# Designing a minibinder for a cupin surface

The target, a cupin from Micrococcales, posed a problem of mixed chemistry. Its site combined acidic side chains, nonpolar groups and exposed backbone across strands and loops. A binder had to cover this surface while compensating for the water it stripped from polar groups.

Target sequence: MITVTTREDTLLDGSATARFIGDDHGADVSFFWVDAAPGKGPGFHWHPYTETWVVLEGSALLEADGESVDARPGDIVTVGAETVHRFRVTGEGNLRMLCIHASPTMIQTFVDQA

Starting minibinder of 87 residues: NNNSNFLRKGKGTPIYKKFMKKFRKLKKQLRKIMKKLRAGQTEGQVEALKALIAKLDAAAEEFKAQPEAALTFKLLKAKTKIILAQQ

Here is the predicted structure of the unmutated complex.
């Protein structure tokens, strides 16, 4: 059986970023399809599964476990399960990136920075 | 900006290697505790989490001259405290 969903149908309210939750669509993966302005990005958090970032346009500083990567279009970055990480959009244009969660649900635990 | 350079430009330096060795060791200790907790083997693990938090505090202090390294230990501490609170 083939199901079709569009990016537009998955947009977060008031946002250019889309969220696809696999369980809602019969899929074993979930993802954010990020479209975010310079300086934007989530706080530090982790997942019980792997996450893969595919940079489509723009650039980001990706940080995980004391390592950082300046990610550019065409880069594919994997973050291991249980790894505290974040990204921040860099440069002067919007970041367009897929953040693929190896899970049909999204489980995120944000850390307090004290 | 200088505040974000240690993790990017410090790779390969002796101080960065020392930082990463210590961090990977402490992360491994948490992973072992979590493995036992997931297997239902809870005896002693609350004390192990508390001991790990103290080690992470000491590591953050040891690396206070490299704020990005100190922050890295503080983030692992914050994760460890969340796990402790769930017990």
């Amino acid at each position: 059986m083939i199901t079709v969903t569009t990016r537009e149908d998955t947009l977060l309210d008031g946002s250019a970023t889309a969220r696809f939750i696999g369980d809602d669509h019969g899929a074993d993966v979930s993802f954010f399809w990020v479209d975010a302005a310079p300086g934007k990005g989530p706080g530090f958090h982790w997942h019980p599964y792997t996450e893969t970032w595919v940079v489509l346009e723009g650039s980001a500083l990706l940080e995980a476990d004391g390592e950082s990567v300046d990610a550019r279009p065409g880069d594919i970055v994997t973050v291991g399960a249980e790894t505290v990480h974040r990204f921040r959009v860099t440069g002067e244009g919007n970041l367009r990136m897929l953040c693929i969660h190896a899970s049909p649900t999204m489980i995120q635990t944000f850390v307090d920075q004290a | 900006n200088n505040n974000s350079n240690f993790l990017r430009k410090g790779k390969g330096t002796p101080i960065y290697k020392k930082f990463m060795k210590k961090f990977r060791k402490l992360k491994k200790q948490l992973r072992k505790i979590m493995k036992k907790l997931r297997a239902g083997q809870t005896e002693g693990q609350v004390e192990a989490l508390k001991a790990l938090i103290a080690k992470l505090d000491a590591a953050a202090e040891e690396f206070k001259a490299q704020p990005e390294a100190a922050l890295t230990f503080k983030l692992l501490k914050a994760k460890t405290k969340i796990i402790l609170a769930q017990q």

All structures and binding outcomes described here were computed, not measured in a laboratory. Every edit was made to the binder, and each variant was built from and compared with the running best.

## Threonine 72 to tryptophan

Changing threonine 72 to tryptophan yielded a far tighter predicted binder and a new running best. In helix 3, Thr72 had touched only the target's Gly66, whereas Trp72 spread across Phe44, Glu63, Ala64, Asp65, Gly66 and Val84. The broad indole ring probably buried enough surface to outweigh losses elsewhere, including a salt bridge from binder Lys79 to target Glu82.

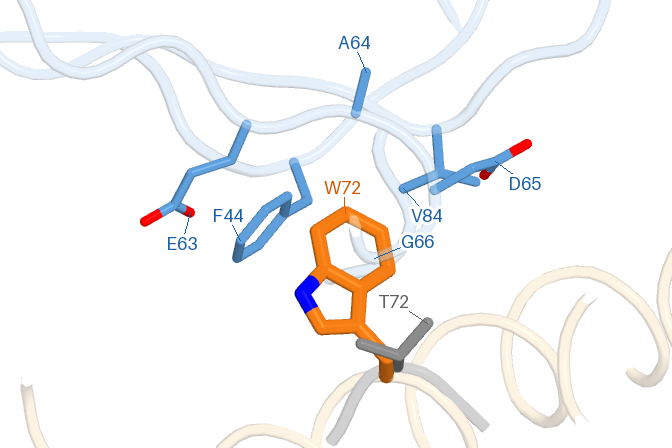
Threonine 72 (gray) to tryptophan (orange), with target residues including Phe44, Gly66 and Val84 in blue. The close-ups each come from a single predicted structure, whose polar contacts are dashed; the text goes by what most predictions agree on, which may be fewer bonds.

## Phenylalanine 23 to tyrosine

With phenylalanine 23 changed to tyrosine, the modelled complex was about as tight as with the running best, which was kept. This helix 1 ring still lay against the target's Asp65 and added a hydrogen bond to it. That bond may only have repaid the cost of removing water from both partners.

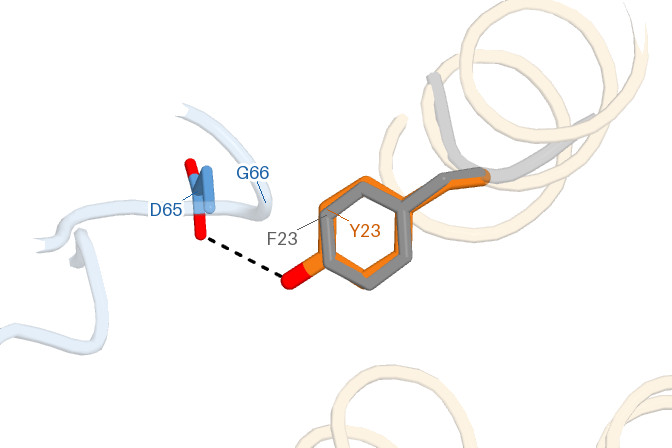
Phenylalanine 23 to tyrosine, beside target Asp65 and Gly66.

## Phenylalanine 19 to isoleucine

Carrying phenylalanine 19 to isoleucine, the binder was expected to attach less firmly, and the edit was dropped. Phe19 in helix 1 had rested on the target's Gly66, but Ile19 made no lasting contact. The shorter, branched side chain probably could not reach the backbone that glycine leaves exposed.

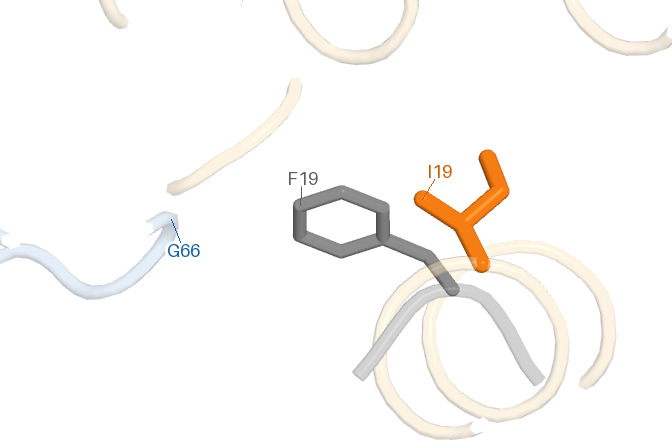
Phenylalanine 19 to isoleucine, with target Gly66.

## Leucine 7 to histidine

Changing leucine 7 to histidine gave a binder predicted to be roughly equivalent, so leucine stayed. Both residues, in the binder's N-terminal loop, touched the target's Gly66 and hydrogen-bonded through their backbone to its Ser68. Histidine added a hydrogen bond to the Gly66 backbone without evident benefit.

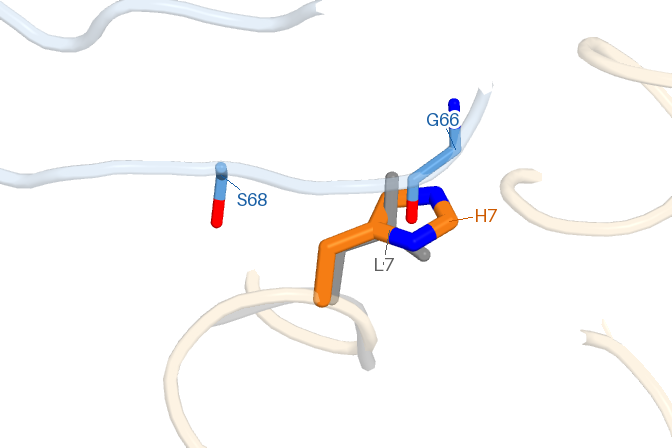
Leucine 7 to histidine, near target Gly66 and Ser68.

## Phenylalanine 23 to arginine

The complex bearing phenylalanine 23 to arginine was predicted to be far looser, and the edit was discarded. Arg23 formed a salt bridge with the target's Asp65, but binder Arg8 and Ile82 lost touch with target Leu61 and Thr109, respectively. Since tyrosine had been tolerated, an aromatic ring here may have seated the binder better than a flexible, charged chain.

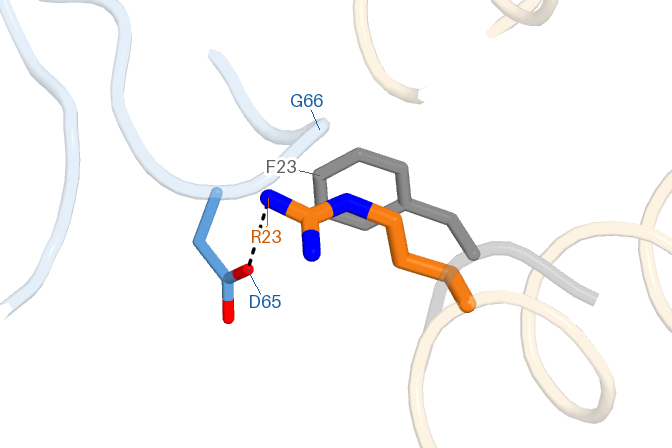
Phenylalanine 23 to arginine, beside target Asp65 and Gly66.

## Tryptophan 72 to leucine

With tryptophan 72 changed to leucine, the binder was expected to hold far less firmly, so tryptophan remained. The variant could not be placed reliably on the target, leaving its contacts unknown. Leucine is nonpolar too, but presumably lacked the area to span the target's patch around Phe44, Gly66 and Val84.

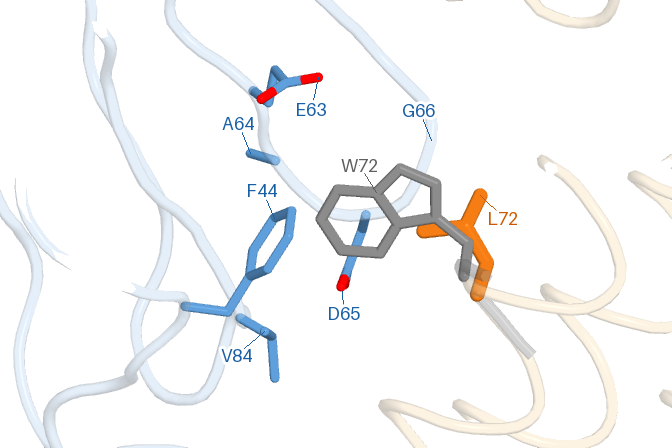
Tryptophan 72 to leucine, with target residues including Phe44, Gly66 and Val84.

## Arginine 24 to lysine

Changing arginine 24 to lysine yielded about the same predicted binding and was not carried forward. Arg24 in helix 1 had only grazed the target's Glu67, and Lys24 found no regular partner. With the charge preserved, there was apparently little to lose.

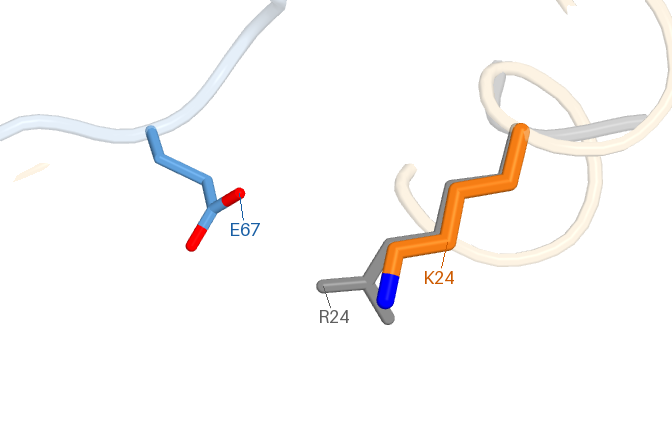
Arginine 24 to lysine, with target Glu67.

## Leucine 7 to phenylalanine

The modelled complex with leucine 7 changed to phenylalanine was looser, and the running best stood. Phe7 still touched the target's Gly66 but lacked the backbone hydrogen bond to Ser68 that leucine and histidine had made. The larger ring may have displaced the loop, showing how a side chain can affect a backbone bond.

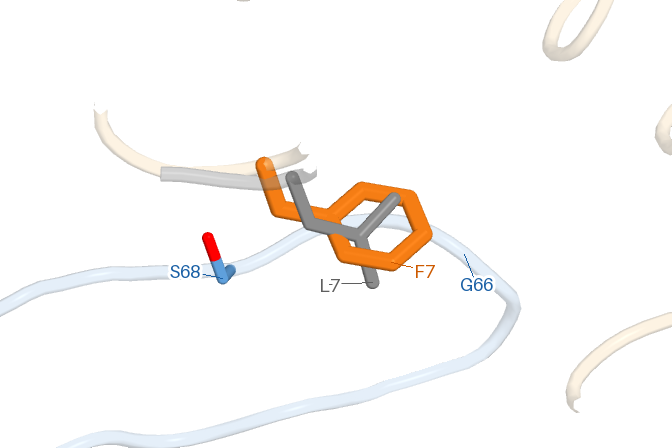
Leucine 7 to phenylalanine, near target Gly66 and Ser68.

## Arginine 8 to lysine, tryptophan 72 to phenylalanine, leucine 75 to alanine

Carrying arginine 8 to lysine, tryptophan 72 to phenylalanine and leucine 75 to alanine, the binder was predicted to attach far less firmly and was set aside. Previously, Arg8 had met target Leu61 and Asp70, while Trp72 and Leu75 shared target Phe44. All three side chains shrank, but no trustworthy arrangement emerged, and the loss could not be assigned to one edit.

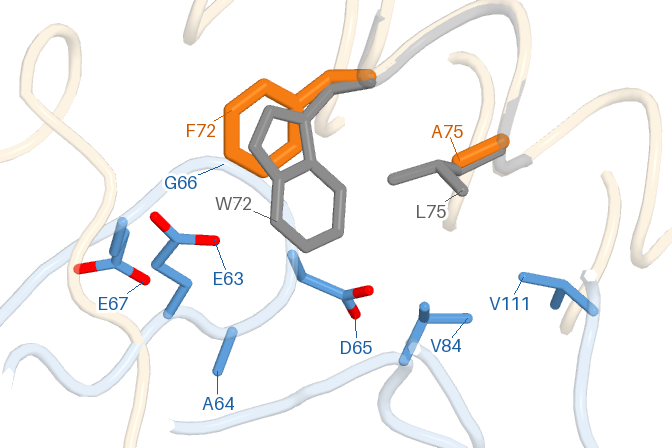
Tryptophan 72 to phenylalanine and leucine 75 to alanine, overlaid on the earlier pose, with target Glu63 through Glu67, Val84 and Val111.

## Lysine 27 to arginine, tryptophan 72 to asparagine, lysine 79 to valine

Together, lysine 27 to arginine, tryptophan 72 to asparagine and lysine 79 to valine yielded a far looser predicted binder, which was rejected. Lys27 had paired with target Asp65, and Lys79 had met target Trp46 and the Glu82 backbone. The new contacts were uncertain, and losing the indole was a plausible but unisolated cause.

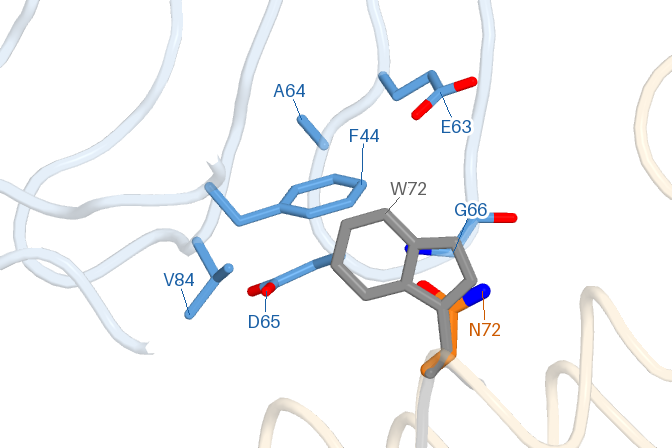
Tryptophan 72 to asparagine, overlaid on the earlier pose, near target Phe44, Gly66 and Val84.

## Glycine 10 to alanine, leucine 71 to methionine, tryptophan 72 to glutamine

The complex bearing glycine 10 to alanine, leucine 71 to methionine and tryptophan 72 to glutamine was computed to be far looser, and none was kept. Positions 10 and 71 had no persistent target contact before or after. Gln72 touched only the target's Gly66, hydrogen-bonding to its backbone. That probably could not replace the ring's coverage, although the other edits may have acted indirectly.

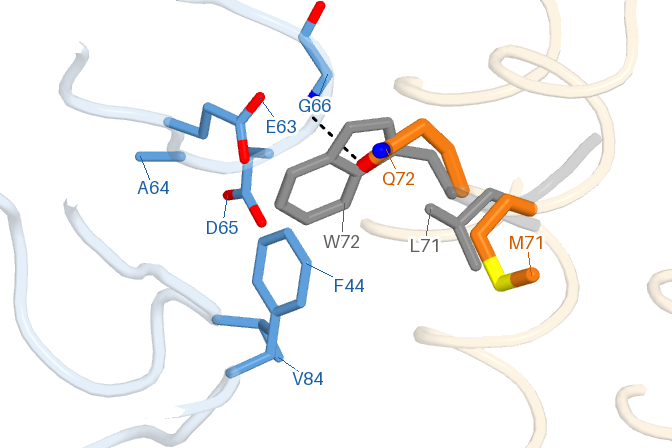
Tryptophan 72 to glutamine and leucine 71 to methionine, with target residues including Phe44, Gly66 and Val84.

## Lysine 27 to histidine, tryptophan 72 to serine, lysine 79 to valine

With lysine 27 to histidine, tryptophan 72 to serine and lysine 79 to valine, the binder was expected to hold far less firmly and was dropped. Its position on the target was unresolved. Losing the large ring and reducing positive charge near target Asp65 and Glu82 could both have contributed.

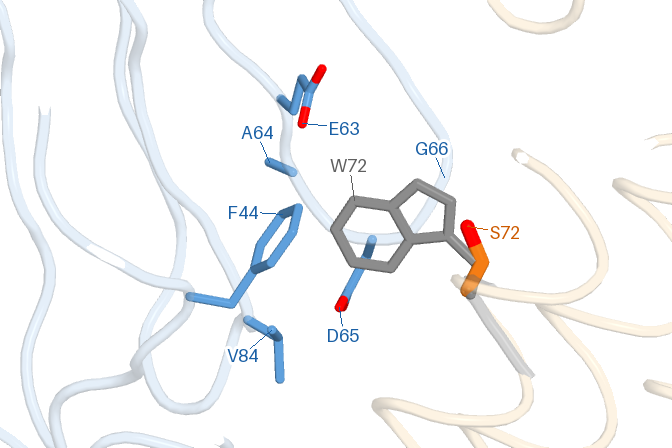
Tryptophan 72 to serine, overlaid on the earlier pose, near target Phe44, Gly66 and Val84.

## Arginine 8 to histidine, tryptophan 72 to leucine, alanine 78 to phenylalanine

Combining arginine 8 to histidine, tryptophan 72 to leucine and alanine 78 to phenylalanine gave a far weaker predicted binder, leaving the running best unchanged. Arg8 had paired with target Asp70 and Ala78 had brushed target Val111, but the variant had no dependable placement. Leu72 alone had already caused a large loss, so little could be learned about its companions.

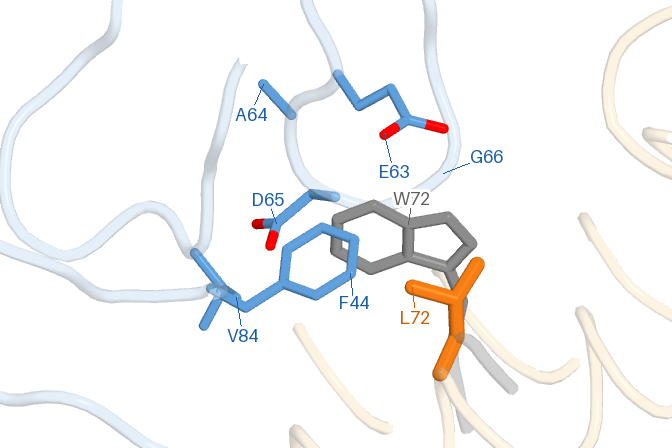
Tryptophan 72 to leucine, with target Phe44, Glu63 through Gly66, and Val84.

## Phenylalanine 19 to tyrosine

The complex with phenylalanine 19 changed to tyrosine was predicted to be tighter, and this variant became the running best. Tyr19 kept the contact with target Gly66 and added a hydrogen bond to its backbone. Binder Phe23 also reached that glycine as Leu7 eased away. Unlike isoleucine, tyrosine preserved the ring's reach, which probably positioned its hydroxyl well.

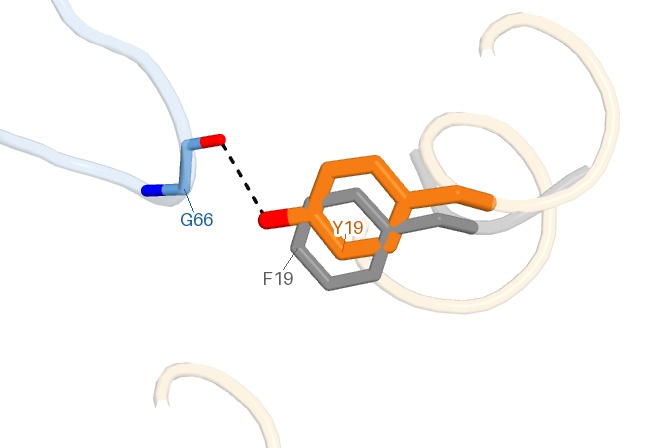
Phenylalanine 19 to tyrosine, beside target Gly66.

## Lysine 27 to arginine, lysine 55 to glutamine, lysine 79 to methionine

Carrying lysine 27 to arginine, lysine 55 to glutamine and lysine 79 to methionine, the binder was expected to attach more firmly, and all three entered the running best. Arg27 kept the salt bridge to target Asp65, while position 55 in helix 2 remained without a target partner. Met79 gave up lysine's hydrogen bond to the target's Glu82 backbone and nestled against Trp46, Glu82 and Val84, a partly nonpolar surface plausibly suited to methionine.

Along the binder, Arg31 gained a hydrogen bond to target Thr83, while Met34 touched target Glu82 and Arg38 formed a salt bridge with it. No single edit could be credited.

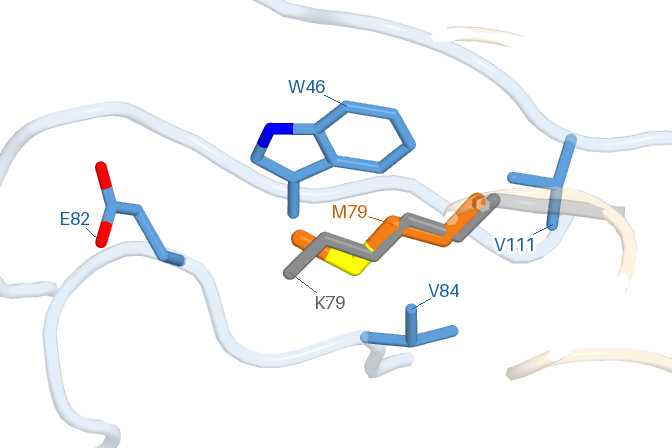
Lysine 79 to methionine, with target Trp46, Glu82, Val84 and Val111.

## Tryptophan 72 to methionine

Changing tryptophan 72 to methionine yielded a far looser predicted binder and was not retained. Met72 reached only the target's Gly66. Binder Asn5 and Phe6 found new contacts, but Arg8 lost target Leu61 and Asp70, and Tyr19 lost its hydrogen bond. The rigid indole may therefore have helped align other parts of the interface.

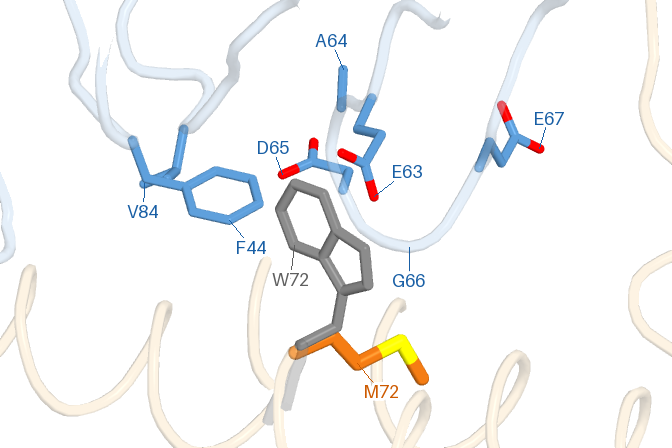
Tryptophan 72 to methionine, with target Phe44, Glu63 through Glu67, and Val84.

## Leucine 7 to valine, arginine 38 to glutamate, alanine 78 to serine

The modelled complex bearing leucine 7 to valine, arginine 38 to glutamate and alanine 78 to serine was far looser, so the running best stood. Positions 7 and 78 made only glancing contacts before and after. Reversing the charge at 38 removed the salt bridge to target Glu82 and may have introduced repulsion. Binder Arg8 and Tyr19 also lost their polar links to the target, so the cause could not be narrowed to one edit.

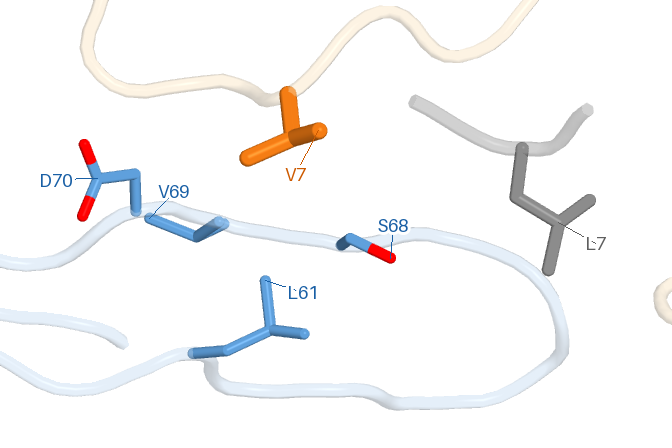
Leucine 7 to valine, with the old binder overlaid on the new pose, near target Leu61, Ser68, Val69 and Asp70.

## The final design and what the target favored

The overall best design combined threonine 72 to tryptophan, phenylalanine 19 to tyrosine, lysine 27 to arginine, lysine 55 to glutamine and lysine 79 to methionine. It was predicted to bind far better than the start, with a confidently modelled interface.

Final sequence: NNNSNFLRKGKGTPIYKKYMKKFRKLRKQLRKIMKKLRAGQTEGQVEALKALIAQLDAAAEEFKAQPEAALWFKLLKAMTKIILAQQ

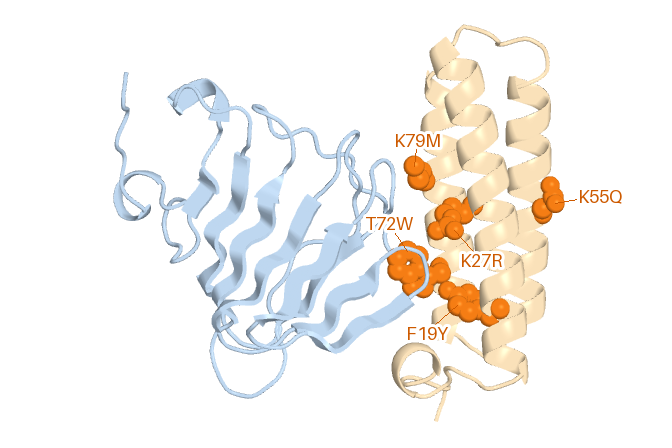
The final complex, with the target pale blue, the binder pale orange and side chains that differ from the start as orange spheres.

Above all, the predictions favored tryptophan at binder position 72, covering the target's Phe44, Glu63 through Gly66, and Val84. They also favored tyrosine at 19, bonded to the target's Gly66 backbone, and an aromatic ring at 23. In the final model, the binder's nonpolar Leu75, Met79 and Ile82 covered target Phe44 and Trp46, while arginines 8, 24, 27, 31 and 38 met the acidic groups, though their individual benefits were not established.

The predictions disfavored smaller side chains at 72, isoleucine at 19, arginine at 23 and phenylalanine at 7, and less certainly an acid at 38. Added hydrogen bonds or salt bridges did not guarantee better predicted binding, and seemed most useful when the aromatic contacts around the target's Gly66 stayed intact.